# Tuning a nanobody against a GntR C-terminal domain

The target is a GntR C-terminal domain-containing protein from Actinomycetes.

Target sequence: MRGALERLAAELALPRLAGDVSRLEEHTEGMRRAAAAEDVDAQARHGVAFHREIVRAAGNAFLITNWESLAVELWTHLSLTRVRTGLHENARDHEPIIEAFRRRDPDVGRLLQLHILGYAHEPIGAS

Starting nanobody: QVQLQESGGGLVQPGGSLRLSCTASESNVDIYLWGWYRQISGKERELVARIFSGVDYDDYSDSVKGRFTITRDNTKNTVYLQMNSLKRGDTAVYYCNARYFSGGQADKIWGQGTQVTVSS

A model of the two together, with the target as the first chain:
């Protein structure tokens, strides 16, 4: 469910975010700082905020309301406390999404969905 | 079950070139991200290069930019790493990694590795 909501959100948000990715960049930088500090809680907050910025930029109240009901922060924190993906690798995995927005890539939604799904299969993993 | 087979490693002089290949054993999997990683003796495994399927994005570590090129052939389920201008510091075991979907599940797998030695 989350993957489908965020895919649609990214497609709707593309015009706005392609013009200004600075809020997304703030959160990936926050994730890098959290990785350097081995601060799982801070990385989870920035990771969730990264995805929330995309959902909010879509400008659709139903997407925001439904997305907030998915408890993404709880699941992200659980996935990061398992030894499955390093904190530095998790931060780096968000860079392709930013670049897709910058380039106005029509496949940005698919990339974001793949990112979410790829984390869901690993042993109680990141999303 | 997906298995990865690397090939193309070997001994080469500084300034030389090698081309690594990695082939997935199953043609019915949906590989969405290929990666080459390396482990230099005494260090942690590190990203060298990665390439997405379906999005025009590839990514390189700073230490190999301009010297290495990652490419893929989806019809052969194969990824390549062209390594030019090799340096002694490039000596490592190189691992292929694939992130893929099979049966509606996402997964990832590592190859067994291939040794690259840069020495005169």
């Amino acid at each position: 469910m989350r993957g489908a909501l965020e895919r649609l959100a990214a497609e709707l948000a593309l015009p706005r975010l392609a013009g200004d990715v600075s809020r997304l960049e703030e959160h990936t930088e926050g994730m890098r700082r959290a990785a350097a500090a081995e601060d799982v809680d801070a990385q989870a907050r920035h990771g969730v905020a990264f995805h929330r910025e995309i959902v909010r930029a879509a400008g659709n109240a139903f997407l925001i309301t439904n997305w907030e009901s998915l408890a993404v922060e709880l699941w992200t924190h659980l996935s990061l406390t398992r030894v499955r993906t390093g904190l530095h690798e998790n931060a780096r995995d968000h860079e392709p999404i930013i670049e897709a927005f910058r380039r106005r890539d029509p496949d940005v939604g698919r990339l974001l969905q793949l990112h979410i799904l790829g984390y869901a299969h690993e042993p109680i993993g990141a999303s | 079950q997906v298995q990865l087979q690397e090939s193309g490693g070997g001994l080469v002089q500084p300034g030389g070139s090698l081309r690594l290949s990695c082939t997935a054993s199953e043609s019915n999997v949906d590989i969405y991200l290929w990666g080459w990683y390396r482990q230099i003796s005494g260090k942690e495994r590190e990203l060298v290069a990665r390439i997405f399927s379906g999005v025009d994005y590839d990514d390189y570590s700073d230490s190999v930019k301009g010297r290495f090129t990652i490419t893929r052939d989806n019809t052969k389920n194969t990824v390549y790493l062209q390594m030019n201008s090799l340096k002694r510091g490039d000596t490592a075991v190189y691992y292929c990694n694939a992130r893929y979907f099979s049966g509606g599940q996402a997964d990832k797998i590592w190859g067994q590795g291939t040794q690259v030695t840069v020495s005169s």

All structures and outcomes here are computed predictions, with no binding measured.

## 1. G54S, D56N, A106V, D107Y

In the nanobody's CDR2 (numbered sequentially), G54 grazes target D107 and R110, and D56 makes a backbone hydrogen bond with target R103. In CDR3, A106 rests on target G118 and makes a backbone hydrogen bond with target H121, which nanobody D107 brushes.

The mutant is predicted to boost binding and becomes the current lead. V106 gives up the hydrogen bond but covers target L114, L117 and G118. N56 keeps its bond, S54 remains peripheral and Y107 has no stable partner. Added hydrophobic contact may explain the gain, though no mutation is isolated.

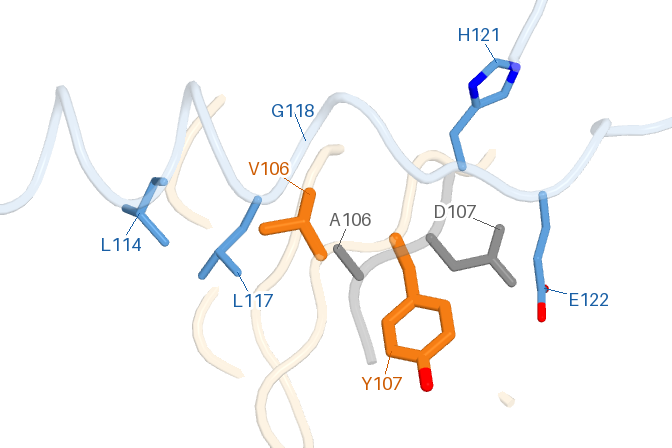
A106V and D107Y, with old side chains gray, new ones orange, and target L114, L117, G118 and H121 blue. Throughout, dashed lines are the polar contacts of just the one model drawn; the text counts only contacts that most of the models share.

## 2. R50W, Y57W, K108I

In CDR2, R50 forms a salt bridge with target D93 beside the like-charged target R92, while Y57 lies against target P96 and E99. CDR3's K108 leans on target H121.

The modelled interface deteriorates sharply, and the mutant is dropped. It cannot be placed reliably, perhaps because two tryptophans crowd the target helix.

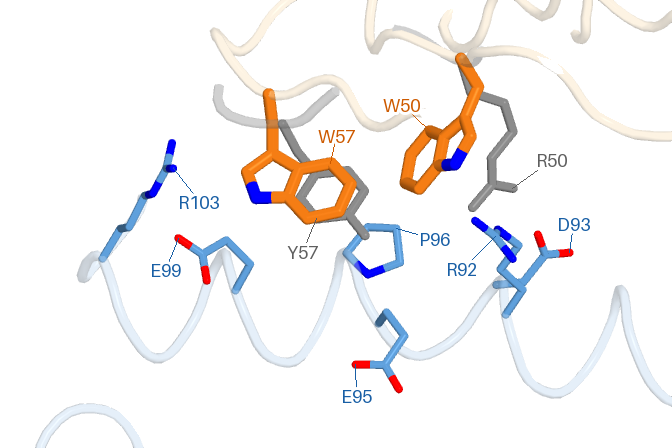
R50W and Y57W overlaid on the lead's pose, near target R92, D93, P96 and E99.

## 3. N56S, Y57F, V106I

N56 has the backbone bond with target R103, Y57 touches target P96 and E99, and V106 covers target L114, L117 and G118.

This combination is computed to be unfavorable and is discarded. S56 hydrogen-bonds to target R103 and F57 adds target E95, but I106 loses target L114. Isoleucine may fit this patch less well than valine.

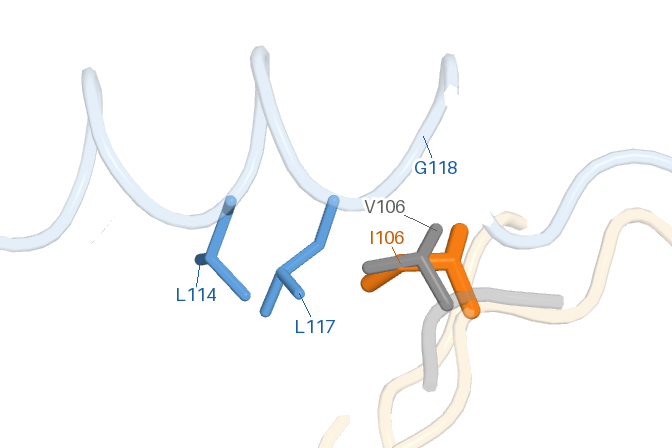
V106I beside target L114, L117 and G118.

## 4. S54R, Y57Q, K108Y

S54 skims target D107, Y57 sits over target P96 and E99, and K108 meets target H121.

These mutations are expected to hurt badly, so the lead stands. No dependable binding geometry emerges. Losing the aromatic ring over the target proline is one possible cause.

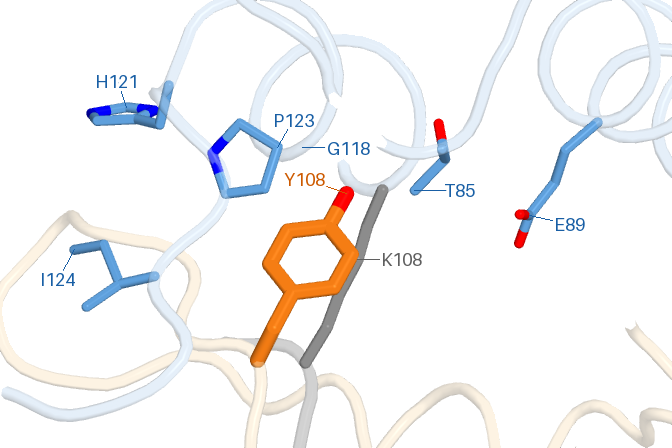
K108Y near target T85, E89 and H121.

## 5. D59L, V106I, Y107M

CDR2's D59 pairs with the positive charge of target R92. V106 contacts target L114, L117 and G118, while Y107 has no lasting contact.

Predicted binding diminishes greatly, and the mutant is rejected. Its placement is uncertain, but leucine cannot replace D59's salt bridge, a loss that may compound a poorer fit of I106.

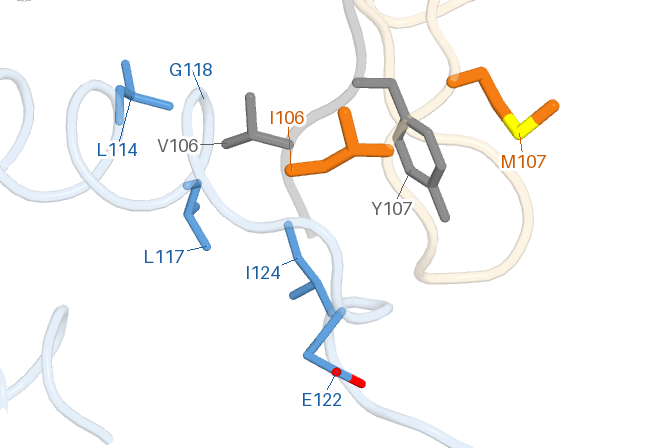
V106I and Y107M with target L114, L117, G118 and E122.

## 6. R50F, Y57D, Y107D, I109L

R50 touches target R92 and D93, and Y57 covers target P96 and E99. Neither Y107 nor I109 in CDR3 steadily engages the target.

The set is predicted to be strongly deleterious and is not kept. With no trustworthy complex, the cause is speculative: D57 could repel target E99, and F50 may suit its charged surroundings poorly.

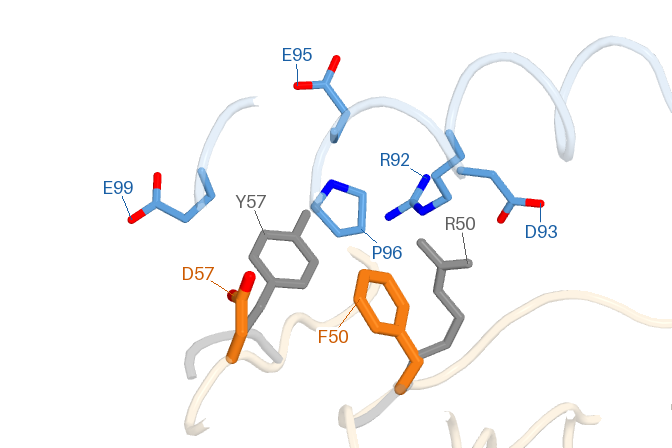
R50F and Y57D superimposed on the lead's pose, with target R92, D93, P96 and E99.

## 7. R50I, N56I, R99N, V106D

R50 pairs with target D93, and CDR3's R99 with both target E89 and D93. N56 bonds with target R103, and V106 rests on target L114, L117 and G118.

The result is computed to be highly unfavorable, leaving the lead unchanged. The nanobody finds no convincing orientation. Plausibly, removing both arginines strands the target's acids, while D106 brings charge against its leucines.

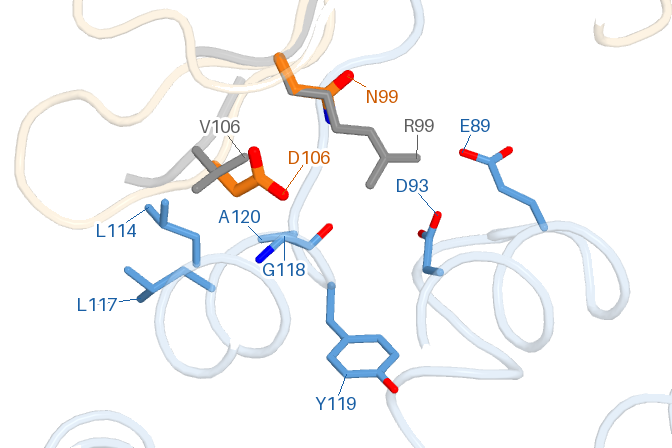
V106D and R99N laid onto the lead's pose, near target E89, D93, L114 and L117.

## 8. Y32F, S53I, V55I

CDR1's Y32 touches target L114. In CDR2, S53 lacks a steady partner and V55 contacts target L111.

The modelled interface improves, making this the current lead. F32 keeps target L114, and I53 stays unengaged. I55 retains target L111, reaches target P96, A100 and D105, and makes a backbone hydrogen bond with target R103. Its extra carbon may fill spare room, although the other mutations could contribute.

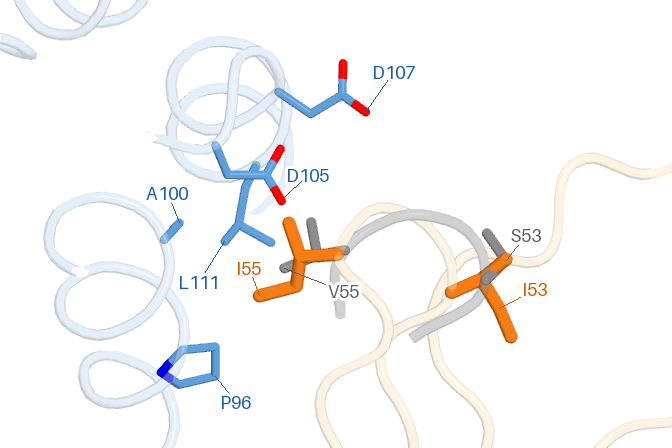
V55I and S53I with target P96, A100, D105 and L111.

## 9. F52R, S54G, N56S

CDR2's F52 lies on target P96. S54 lightly touches target D107 and L111, and N56 now only grazes target R103.

A steep loss of binding is predicted, and the mutant is set aside. Its contacts cannot be assigned with confidence. Arginine may be a poor substitute for a ring against proline, and glycine may loosen the loop.

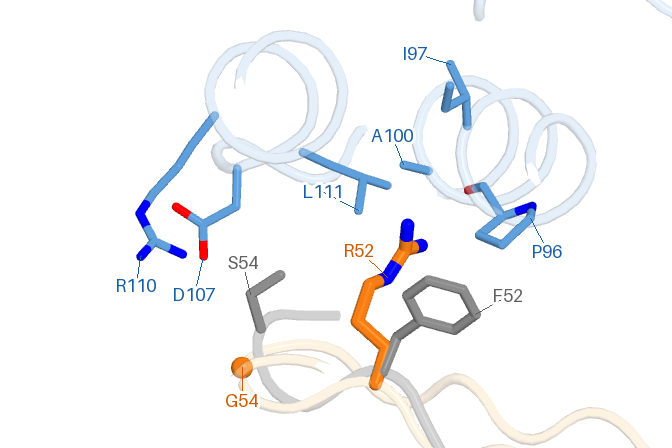
F52R and S54G overlaid on the lead's pose, near target P96, D107 and L111.

## 10. D58L

D58 in CDR2 makes no persistent contact with the target.

The mutation is expected to help and joins the current lead. L58 has no stable target contact either, but framework Y37 now rests against target E89. The effect may be indirect, since local contacts do not explain it.

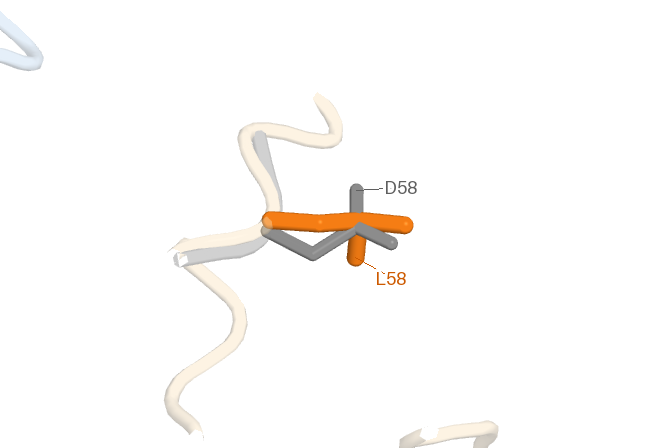
D58L, with no target residue close enough to draw.

## 11. R50N, G104Y, Q105T, V106K

R50 now bridges target E89 and D93. In CDR3, G104 brushes target L117, Q105 meets target H121, and V106 covers target L114, L117 and G118.

Together these are computed to be very unfavorable, and none is retained. No reliable arrangement is found. A lysine against the target's leucines is a reasonable suspect, but four simultaneous changes obscure the cause.

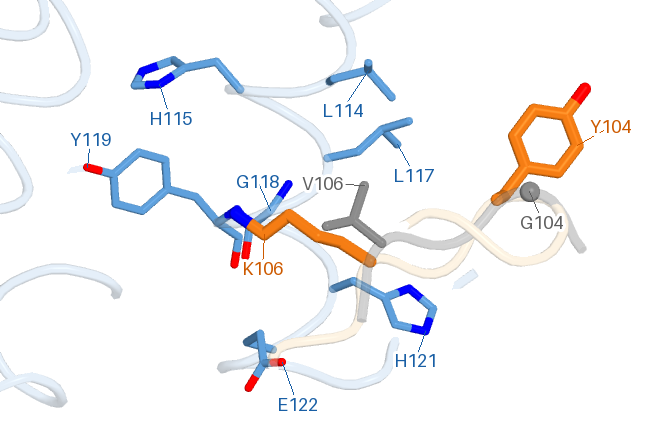
V106K and G104Y superimposed on the lead's pose, with target L114, L117, G118 and H121.

## 12. Y57F

Y57 spans target E95, P96 and E99.

Removing its hydroxyl is predicted to be neutral, and the lead keeps tyrosine. F57 touches the same residues, suggesting that the ring does the work.

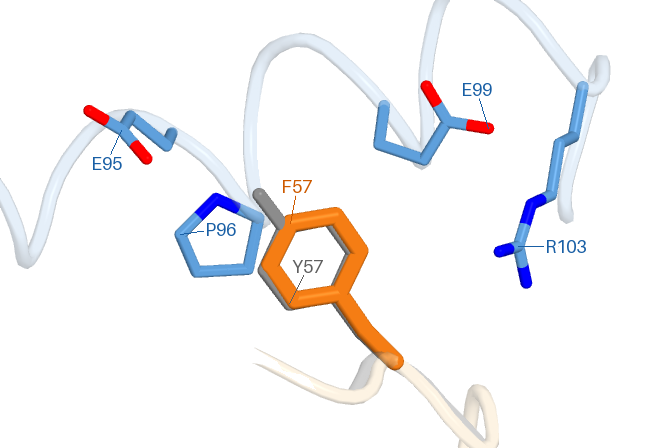
Y57F against target E95, P96 and E99.

## 13. R50K

R50 forms salt bridges with target E89 and D93, close to the positive target R92.

Predicted binding is essentially unchanged, so arginine stays. K50 keeps both bridges and avoids the like charge, but framework L47 loses target R92, and nanobody R99 loses its bridge to target E89. These effects may cancel.

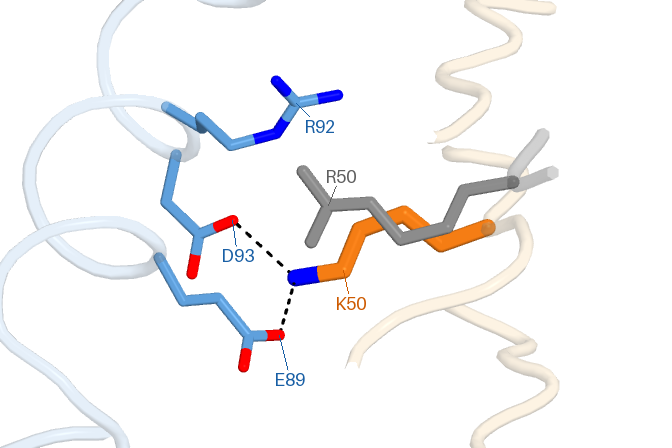
R50K among target E89, R92 and D93.

## 14. L33V, F52W, S102R, G103D

F52 contacts target P96, whereas L33 in CDR1 and S102 and G103 in CDR3 have no steady target partners.

This mutant is predicted to be beneficial and becomes the current lead. W52 covers target D93 as well as P96, and nanobody S54 gains a hydrogen bond to target D107. The other new residues remain unengaged, so the larger ring is a plausible cause, though loop effects cannot be excluded.

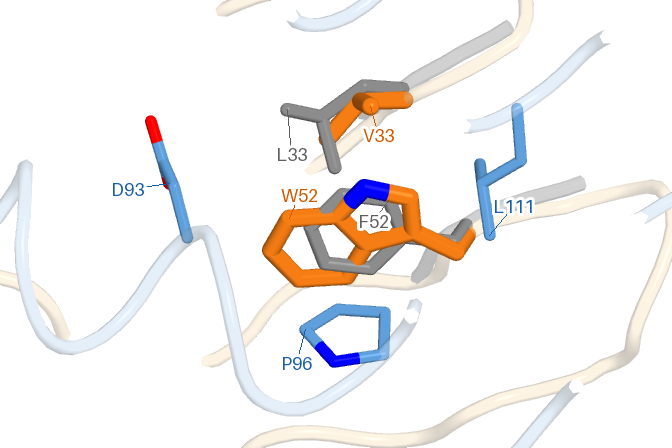
F52W and L33V with target D93, P96 and L111.

## 15. V106Q

V106 sits against target L114, L117 and G118.

With glutamine the modelled interface deteriorates, and valine is kept. Q106 only skims those residues and target H121, and nanobody S54 loses its bond to target D107. This single change suggests that the patch prefers a compact nonpolar side chain.

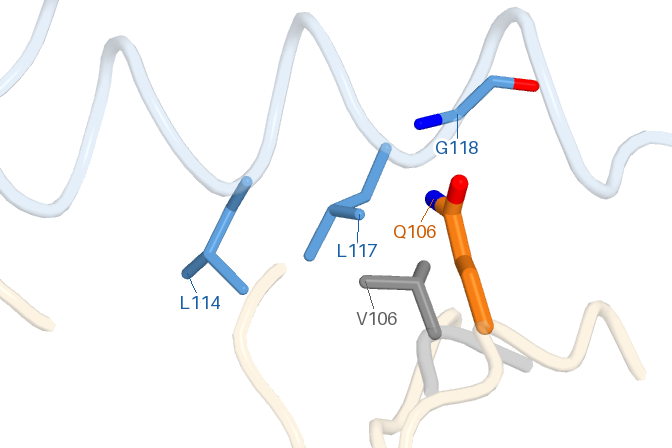
V106Q beside target L114, L117 and G118.

## 16. R50N

R50 still pairs with target E89 and D93, near target R92.

The mutation is computed to make little difference, and the lead stands. N50 makes no stable contact, while nanobody K108 switches its salt bridge from target E122 to E89, possibly compensating. Mutant 11's predicted loss therefore probably involves its CDR3 mutations.

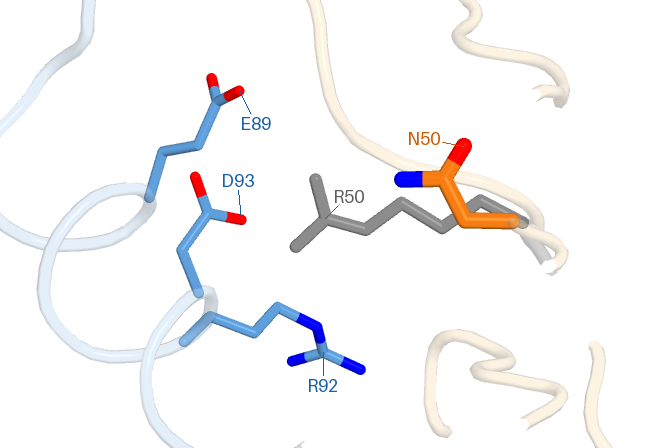
R50N near target E89, R92 and D93.

## What the predictions favor

The best design is mutant 14, which also carries the mutations of mutants 1, 8 and 10. Its interface is confidently modelled and is predicted to be far better than the starting one.

Final nanobody: QVQLQESGGGLVQPGGSLRLSCTASESNVDIFVWGWYRQISGKERELVARIWISINYLDYSDSVKGRFTITRDNTKNTVYLQMNSLKRGDTAVYYCNARYFRDGQVYKIWGQGTQVTVSS

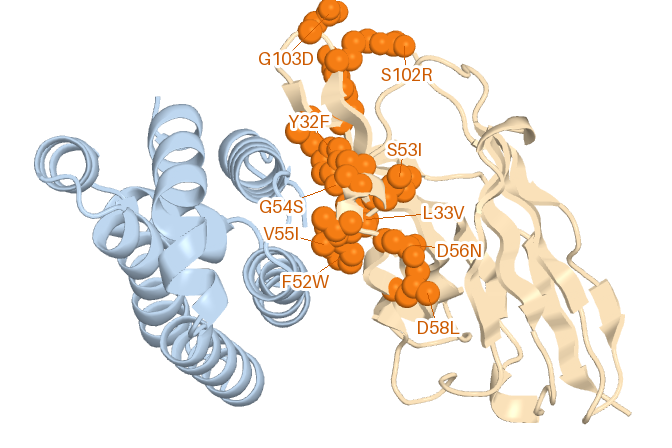
The final complex, with the target pale blue, the nanobody pale orange and mutated side chains as orange spheres.

The predictions favor nonpolar coverage of two target helices. On one, aromatic rings at nanobody positions 52 and 57 and an aliphatic I55 surround target P96, with tyrosine or phenylalanine serving at 57. On the other, nanobody F32, F101 and a compact V106 cover the patch formed by target L114, L117 and G118.

Complementary charges complete the modelled interface. Nanobody R99 and R50 face target E89 and D93, while nanobody D59, D30 and K108 pair with target R92, R110 and E122, respectively. Position 50 also tolerates lysine or asparagine, so its salt bridges appear dispensable.

The clearest change to avoid is glutamine at nanobody position 106. Charge or isoleucine there, hydrophobic residues at 50, nonaromatic residues at 52 or 57, and loss of D59 or R99 are also disfavored, but these appear only in combinations, so their individual costs remain uncertain.